# A nanobody against a bacterial blue copper protein

The target is a blue (type 1) copper domain-containing protein from bacteria; the sequence shown may be one domain of it.

Target sequence: MSSPPLDRYPNFGGSPTTNVHAMTPNMVTIRSGGSVNFIVSGLHNIAIYDDGVTPTDINIALTTPTTSATPPVLPIIDDPNRRIYRGVDPSLQSRDRVEVVNFAAPGTYLVICGVLPHFAGGMYGYVRVLPN

Starting nanobody, the first baseline, numbered sequentially like the target: QVQLVESGGGLVQPGGSLRLSCAASGFTSPPVLMAWFRQAPGKEREGVSWLANAVGPITYVDSVKDRFTISRHNANNTVYLQMNMLKPEDTAIYYCAAIEYPGYSYYDDGRYYWGQGTQVTVSS

The predicted pose of the binder on its target:
Amino acid sequence: MSSPPLDRYPNFGGSPTTNVHAMTPNMVTIRSGGSVNFIVSGLHNIAIYDDGVTPTDINIALTTPTTSATPPVLPIIDDPNRRIYRGVDPSLQSRDRVEVVNFAAPGTYLVICGVLPHFAGGMYGYVRVLPN
Amino acid sequence: QVQLVESGGGLVQPGGSLRLSCAASGFTSPPVLMAWFRQAPGKEREGVSWLANAVGPITYVDSVKDRFTISRHNANNTVYLQMNMLKPEDTAIYYCAAIEYPGYSYYDDGRYYWGQGTQVTVSS
């Protein structure tokens, strides 16, 4: 890696227009057996749900840690229902990372940022897996 | 400055109803999440209902499901909790909470704001 990720530096002295929590692209298509590289820049968590799960199905009351009156702990959505991938907690690991996920079966898989305010603000996307 | 002001608490008989209101002000943009929490005497604060702005999930703790309804009035950033079929175990201080949309992409820790609470007492 020859230079830092761009998302880091626009907020320190570059353009303020890059100040958004987004999953880009919000739809990726691969074939069965393929993998997706999730390039993470910032305070984000990757959680992936099985074929047919939509954003309204996510139980945002289930978090790690449990939401309480005692900050500063950032709640990460931890709904296990139909979850196929539970990604790295960004408070415990580098915020600059790649998480690689292999998809064996055809389907349309919901990918969310598990950081509660990011998901609530619309940070999600899909991996569409076609038959071989 | 951010303010959350709860109202609508009071004393009510079992089986009765109350509507709580939470007026939010001072946000530079609408909160991404509004929620109700409650704390009964001698217990830890627990979540009651959550309303996410953009993605649409509305979530309730199991003990209030089908009895409580969270809703939002978009024009004035007010969130309501309609509480029906009230039981003595619903007696608590009810807190409104809001999560601001993080303005800082890399360093945001998620800001939570709390109201001062409104007392709900359910007794005969």
């Amino acid at each position: 890696m020859s230079s830092p990720p761009l998302d880091r530096y626009p907020n320190f002295g570059g353009s303020p227009t890059t100040n958004v929590h987004a999953m880009t692209p919000n739809m990726v298509t691969i074939r069965s057996g393929g993998s997706v590289n999730f390039i993470v820049s910032g305070l984000h968590n990757i959680a992936i749900y099985d074929d047919g799960v939509t954003p309204t199905d996510i139980n945002i009351a289930l978090t790690t840690p449990t939401t309480s009156a005692t900050p500063p702990v950032l709640p990460i959505i931890d709904d296990p229902n139909r979850r196929i991938y539970r990604g790295v907690d960004p408070s415990l690991q580098s915020r600059d990372r790649v998480e690689v996920v292999n998809f064996a079966a055809p389907g349309t898989y919901l990918v969310i940022c598990g950081v509660l305010p990011h998901f609530a603000g619309g940070m999600y996307g899909y991996v569409r897996v076609l038959p071989n | 400055q951010v303010q959350l002001v709860e109202s609508g608490g009071g004393l009510v008989q079992p089986g009765g109803s109350l509507r709580l209101s939470c007026a939010a002000s001072g946000f530079t943009s609408p909160p991404v999440l509004m929620a109700w929490f409650r704390q009964a005497p001698g217990k830890e604060r627990e979540g009651v209902s959550w309303l996410a702005n953009a993605v649409g999930p509305i979530t309730y703790v199991d003990s209030v499901k089908d009895r409580f309804t969270i809703s939002r009035h978009n024009a004035n950033n007010t969130v309501y909790l309609q509480m029906n079929m009230l039981k003595p175990e619903d007696t608590a201080i009810y807190y409104c909470a809001a999560i601001e949309y993080p303005g800082y992409s890399y360093y945001d820790d998620g800001r939570y704001y709390w109201g001062q609470g409104t007392q709900v007492t359910v007794s005969s």

Every structure here is a computed model, and whether a substitution helps or hurts binding is likewise a computed prediction that no experiment has confirmed.

## CDR1 and the two ends of CDR3

The first mutant is V32H + E100Y. In terms of binding, it is predicted to be a large step backward from the baseline, which stays as it was. In the baseline, binder Val32 in CDR1 sits against target Pro117, Ala120 and Gly121, while Glu100 in CDR3 has no steady target contact. The mutant yields no trustworthy placement, so its new contacts cannot be read. Histidine is bulkier and more polar than valine, which may suit this small nonpolar patch poorly, but the two substitutions cannot be separated.

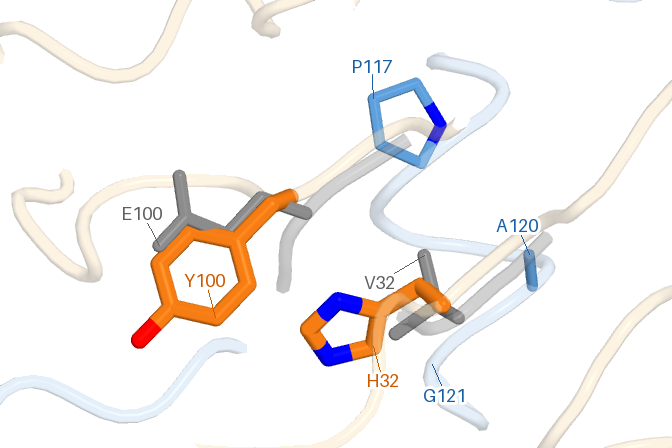
V32H + E100Y beside target Pro117, Ala120 and Gly121, with the old side chains gray, the new ones orange and the target residues blue. These views use one predicted model apiece and draw its polar contacts as dashes; the discussion ignores those that don't recur across predictions.

The next mutant is Y112F, late in CDR3. For binding to the target, it is predicted to be harmful, and the baseline is kept. Tyr112 rests on target Pro75, and so does Phe112. The one recorded loss is elsewhere, where binder Val32 no longer touches target Ala120. Phenylalanine gives up the hydroxyl without adding aromatic surface, which may contribute, but the contacts do not fully explain the drop.

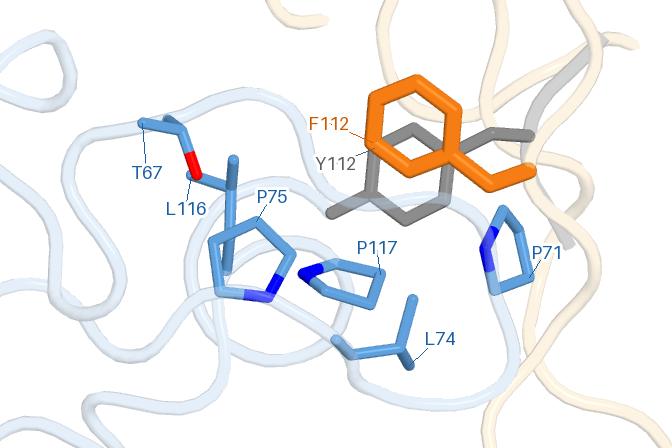
Y112F, drawn with target Thr67, Pro71, Leu74, Pro75, Leu116 and Pro117.

In CDR1, the substitution is L33I. Our model estimates that it does not change binding appreciably, so the baseline stands. Leu33 packs against target Leu116; Ile33 keeps that contact and adds Ala120, which binder Val55 also now reaches. The likely reason for the tie is that both side chains are nonpolar and similar in size.

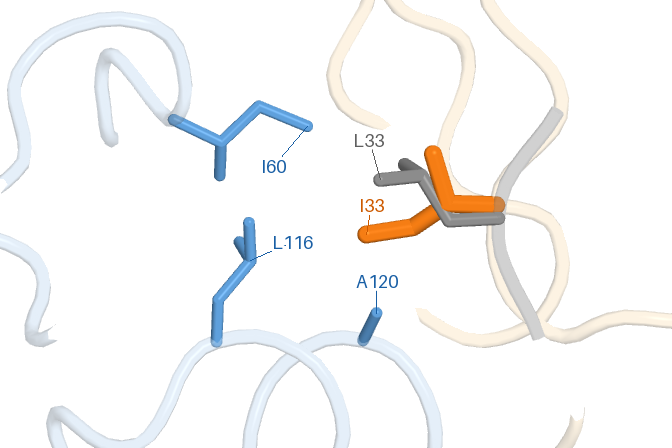
L33I, drawn with target Ile60, Leu116 and Ala120.

Back in CDR3, the substitution is Y101L. Probably, it leaves the binder holding the target more tightly, according to the prediction, and it becomes the new baseline. Tyr101 only grazes target His21 and Gly121, whereas Leu101 packs against His21, Pro117 and His118. Neighboring Pro102 gives up those same three residues, so this is partly an exchange. Binder Val55 also gains target Pro55, and Tyr112 gains Pro72. One inference is that the tyrosine ring was poorly used here.

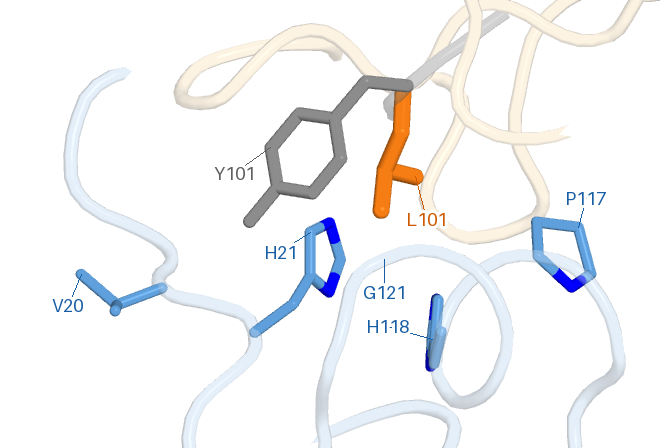
Y101L, drawn with target Val20, His21, Pro117, His118 and Gly121.

## The CDR2 turn and the CDR3 loop beside it

In the CDR2 turn, the substitution is N53A. Basically, it pushes predicted binding nowhere, and the baseline is unchanged. Asn53 makes only slight contact with target Ala120, and Ala53 makes none that lasts. Around it, binder Pro57 gains target Phe119 and Trp114 gains Pro71, while the backbone hydrogen bond between binder Ala54 and target Ala120 disappears, along with Val55's contact with Pro55 and Tyr112's with Pro72. The asparagine side chain seems to contribute little.

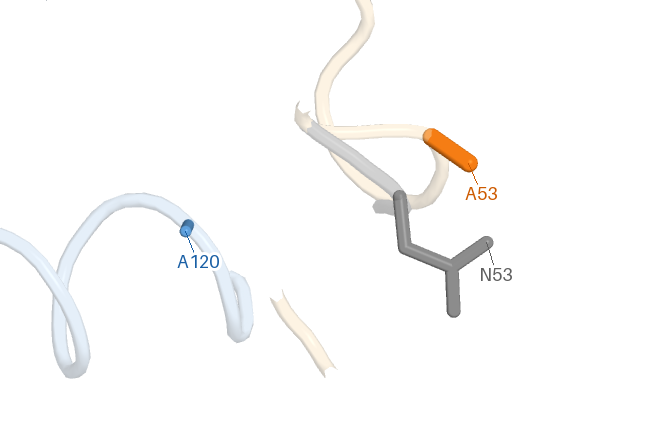
N53A, drawn with target Ala120.

The substitution L101R revisits the position that now holds leucine. With it, the binder is predicted to hold the target about as firmly as before, and the baseline keeps Leu101. Arg101 gives up leucine's packing on target His21, Pro117 and His118 and merely skims Gly121. Pro102 regains Pro117 and His118, however, and the backbone of Gly103 hydrogen-bonds to His21. These neighboring gains may offset the loss, so leucine's own contacts do not look indispensable.

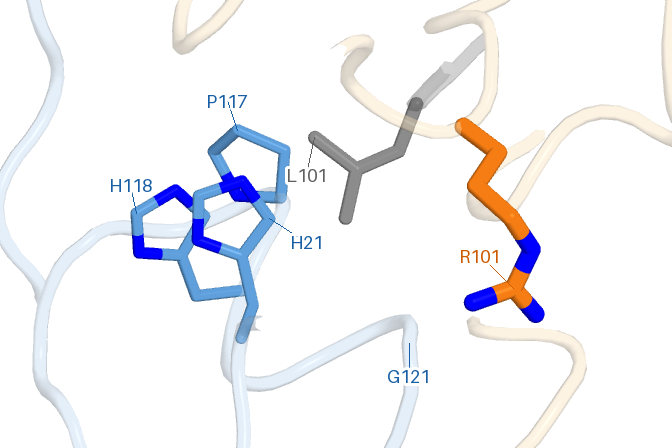
L101R, drawn with target His21, Pro117, His118 and Gly121.

Next comes the pair V32L + A54S. In terms of binding, it is predicted to be far behind the baseline, which is retained. Val32 lies against target Pro117, Ala120 and Gly121; Ala54 touches Gly121 and shares a backbone hydrogen bond with Ala120. The model cannot place the mutant reliably, so what replaces these contacts is unknown. Leucine is nonpolar like valine but larger, so excess bulk at position 32 is one possible cause. The serine could also be involved.

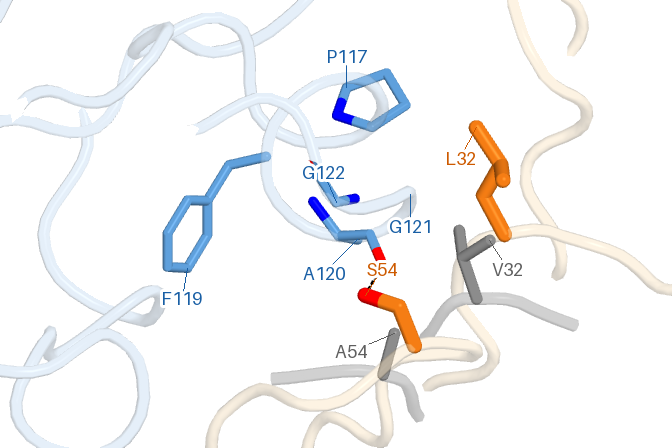
V32L + A54S, drawn with target Pro117, Phe119, Ala120, Gly121 and Gly122.

## The two edges of CDR2

At the start of CDR2, the substitution is W50V. For binding to the target, it is predicted to be severely harmful, and the baseline remains. Trp50 packs its broad aromatic side chain against target Ile60 and Ala61. With valine there, no dependable arrangement of the complex emerges. Valine is also nonpolar but much smaller, so the inference is that this spot needs the surface that tryptophan supplies.

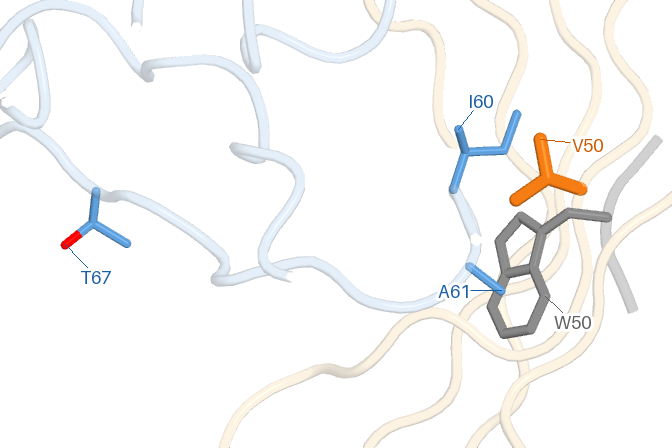
W50V, drawn with target Ile60, Ala61 and Thr67.

Further along CDR2, the substitution is P57Y. Our model estimates that it diminishes binding, and proline stays in the baseline. Pro57 touches target Thr56 and Ile60. Tyr57 keeps both, adds Ile58, and its side chain hydrogen-bonds to the backbone of Ile58 and Ile60. Elsewhere, binder Ile99, Tyr104 and Tyr106 gain target Leu116, Pro16 and Arg95 respectively. Against that, Phe37 loses Thr67, Thr59 loses Ala61, and the backbone hydrogen bond from Ala54 to Ala120 is gone. The larger side chain may cost more around it than it earns locally.

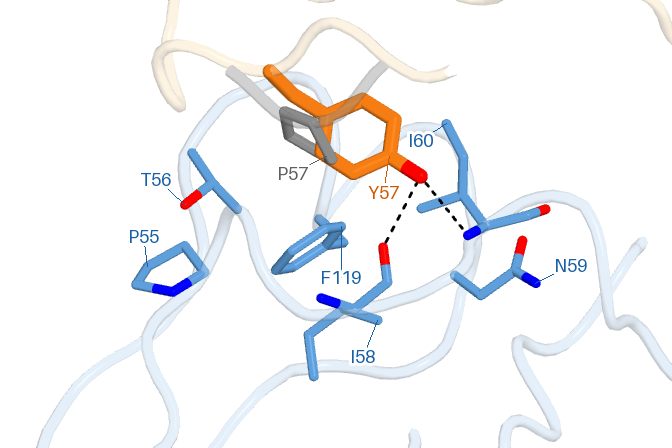
P57Y, drawn with target Pro55, Thr56, Ile58, Asn59, Ile60 and Phe119.

## Position 33 in CDR1

The substitution here is L33T. Probably, it leaves the binder holding the target much less tightly, by the model's prediction, and the baseline does not move. Leu33 packs against target Leu116 and Ala120. The threonine version has no reliable pose from which to read contacts. Threonine brings a polar hydroxyl to a nonpolar contact, a plausible reason for the loss.

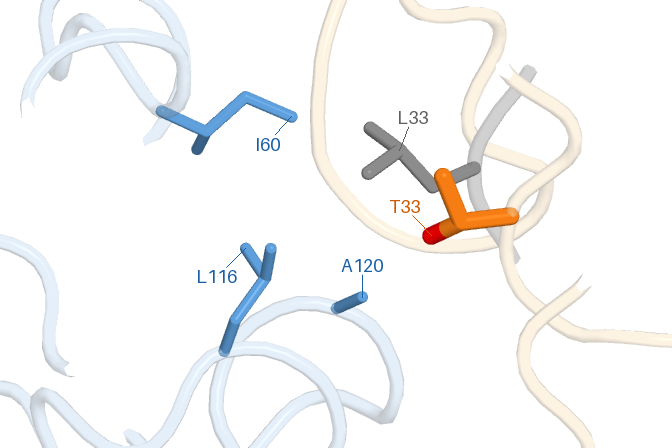
L33T, drawn with target Ile60, Leu116 and Ala120.

At the same position, the substitution is L33V. Basically, it pushes predicted binding nowhere, and leucine is retained. Val33 keeps target Leu116 but loses Ala120. Binder Pro102 gains Pro117 and His118, Tyr106 gains Arg95, and Tyr104 loses Thr17. Valine is close to threonine in size but fully nonpolar, so the comparison suggests that polarity matters more than the exact shape of the side chain.

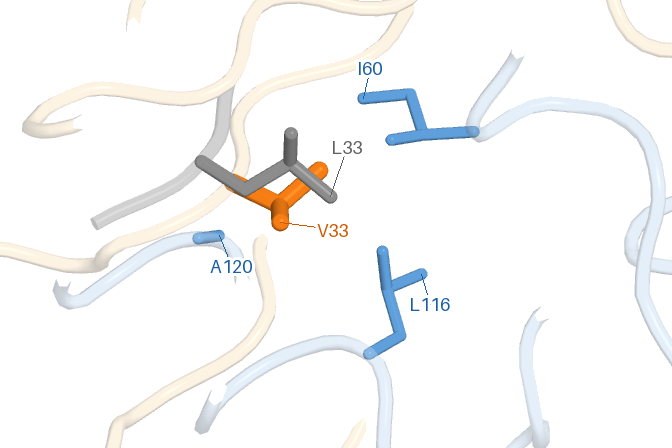
L33V, drawn with target Ile60, Leu116 and Ala120.

## The CDR2 loop and the acidic end of CDR3

In CDR2, the substitution is A54I. With it, the binder is predicted to hold the target about as firmly, and alanine stays. Both residues pack on target Gly121, but the isoleucine version lacks the backbone hydrogen bond with Ala120. Pro57 gains Phe119 while Val55 loses Pro55. The position appears to tolerate a larger nonpolar side chain, and that hydrogen bond does not seem decisive.

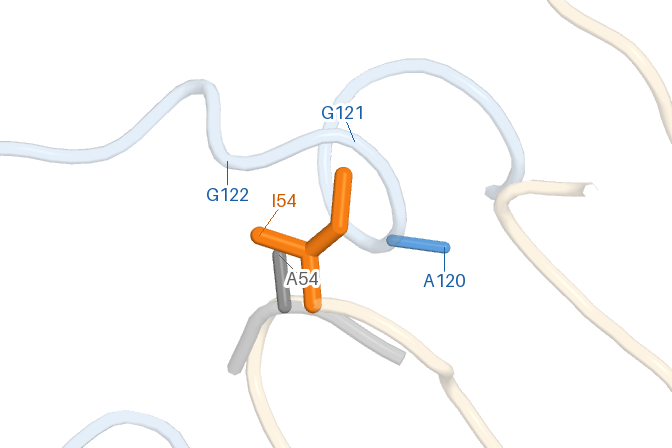
A54I, drawn with target Ala120, Gly121 and Gly122.

In CDR3, the substitution is D108E. In terms of binding, it is predicted to be neither a clear gain nor a clear loss relative to the baseline, which keeps aspartate. Asp108 hydrogen-bonds to target Asn19 and packs on His21 and Leu43. Glu108 keeps Leu43 and forms a salt bridge with Arg95 in place of the other two contacts. The residue's backbone hydrogen bond to His118 survives. Both side chains are negatively charged, and one polar partner seems to stand in for another.

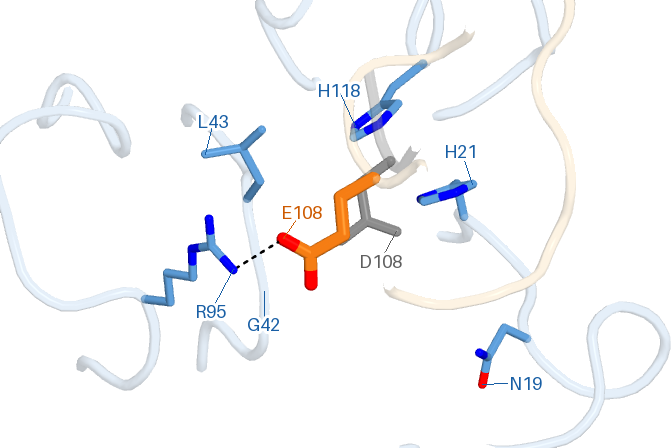
D108E, drawn with target Asn19, His21, Gly42, Leu43, Arg95 and His118.

At the CDR2 position that earlier received tyrosine, the substitution is P57A. For binding to the target, it is predicted to be beneficial, and it joins Y101L in the new baseline. Pro57 touches target Thr56 and Ile60; Ala57 keeps only Ile60. Elsewhere, binder Arg45 gains Ala69, and Tyr106 forms a hydrogen bond with Asp96. A small nonpolar residue seems to suit this site, although the local contacts alone would not have predicted a gain.

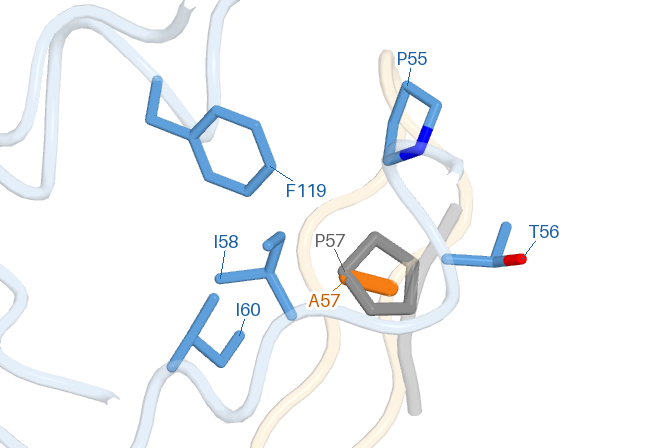
P57A, drawn with target Pro55, Thr56, Ile58, Ile60 and Phe119.

## The tyrosines of CDR3

The substitution is Y104W. Our model estimates that it leaves binding about the same, so tyrosine is kept. Tyr104 only brushes target Thr18, Asn19 and His21. Trp104 packs more fully on Ser15, Pro16 and Asn19, but Tyr106 loses its hydrogen bond with Asp96. The added aromatic contact may simply be offset by that loss.

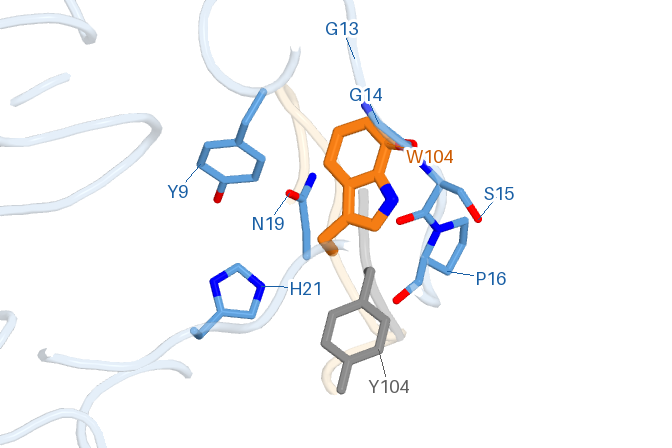
Y104W, drawn with target Tyr9, Gly13, Gly14, Ser15, Pro16, Asn19 and His21.

Next is the pair Y106K + Y107S. Probably, it leaves the binder holding the target about as tightly, again by prediction, and both tyrosines remain in the baseline. Tyr106 packs on target Arg95 and hydrogen-bonds to Asp96, while Tyr107 lightly touches Leu43 and Arg95. Neither replacement makes a steady target contact. These tyrosine contacts may add little overall, though opposing effects within the pair could be hidden.

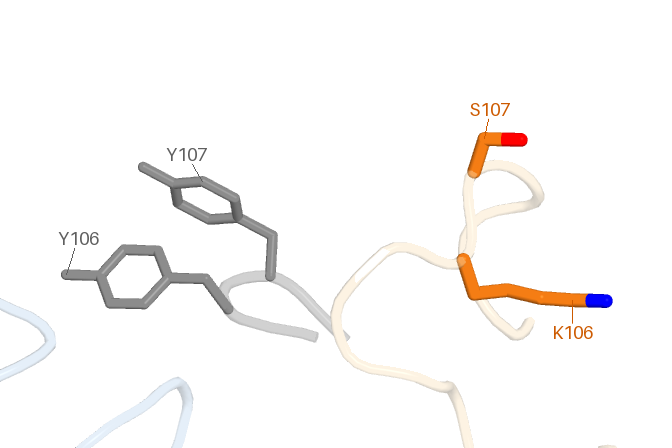
Y106K + Y107S, with the old binder laid onto the new pose; no target residue is close enough to be drawn.

## The CDR2 tip and the far end of CDR3

The pair A54R + Y112W spans both loops. Basically, it pushes predicted binding upward, and both substitutions enter the new baseline. Arg54 keeps alanine's contact with target Gly121. Trp112 packs on Pro72, where Tyr112 had packed on Pro71, and Leu101 loses His118. Tryptophan's larger aromatic surface could suit this proline-rich patch, but the contact count hardly changes, and nothing here separates its effect from arginine's.

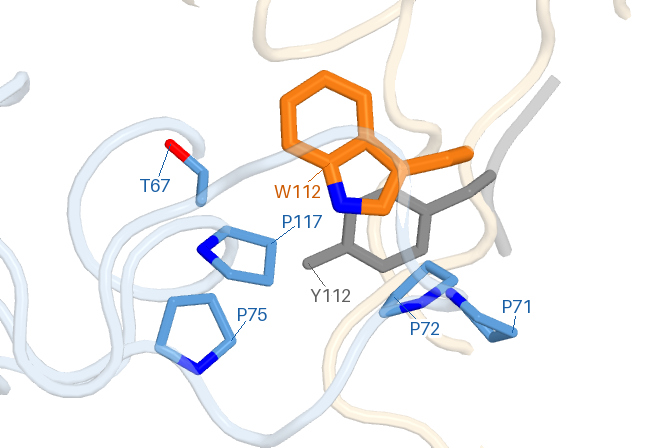
Y112W from the pair A54R + Y112W, drawn with target Thr67, Pro71, Pro72, Pro75 and Pro117.

In CDR2, the substitution is V55F. With it, the binder is predicted to hold the target less firmly, and valine stays. Val55 packs on target Phe119, Ala120 and Tyr124; Phe55 keeps all three and adds Pro55. Leu101 also gains Pro117 and His118, but Pro102 loses those two, and Ala57 loses Ile60. The bulkier ring may disturb its surroundings despite its own extra contact.

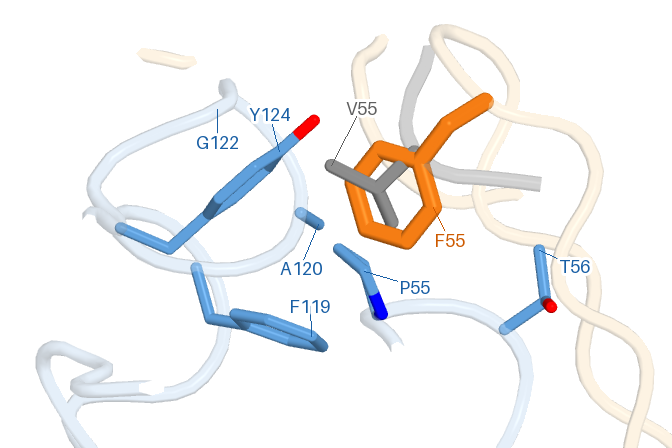
V55F, drawn with target Pro55, Thr56, Phe119, Ala120, Gly122 and Tyr124.

## The best design

The overall best design carries Y101L, P57A, A54R and Y112W, and is predicted to bind far better than the starting nanobody.

Final sequence: QVQLVESGGGLVQPGGSLRLSCAASGFTSPPVLMAWFRQAPGKEREGVSWLANRVGAITYVDSVKDRFTISRHNANNTVYLQMNMLKPEDTAIYYCAAIELPGYSYYDDGRWYWGQGTQVTVSS

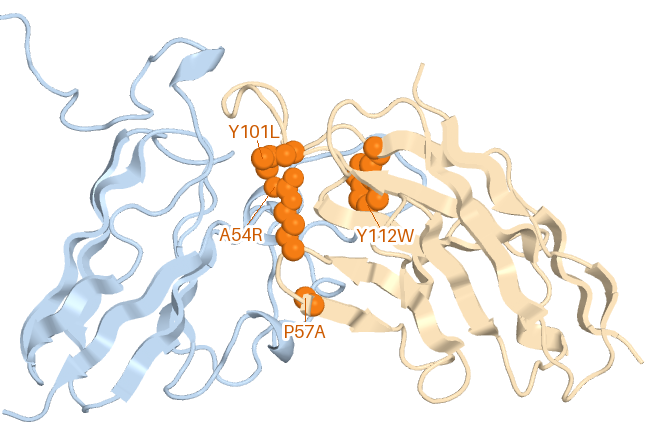
The whole final complex, with the target pale blue, the binder pale orange and the side chains that differ from the start shown as orange spheres.

## What this target wants from a binder

The predictions favor a mostly nonpolar interface. At its center, target Leu116, Pro117, Ala120 and Gly121 meet binder Val32 and Leu33. Position 33 accepts leucine, isoleucine or valine, but not threonine, so it should stay nonpolar. Valine is the safe choice at 32: both mutants that changed it fared far worse, though each carried a second substitution.

In CDR2, keep Trp50 for its broad contact with target Ile60 and Ala61. Keep position 57 small, since alanine is favored over proline and proline over tyrosine. Valine is preferred to phenylalanine at 55. Position 54 is more permissive: isoleucine is neutral, and arginine appears in a favorable pair.

In CDR3, leucine at 101 is favored over tyrosine, but arginine does about as well, so that site does not demand a nonpolar side chain. Position 112 meets a patch of target prolines; phenylalanine is worse than tyrosine there, while tryptophan is promising but untested apart from A54R. At 108, either acidic residue serves. Positions 53 and 104 gave no clear gain when changed, nor did 106 and 107 when changed together.

Above all, the predictions warn against judging a substitution by its own new contacts. P57Y and V55F both gain local contacts and still fare worse, so check what the neighboring residues lose.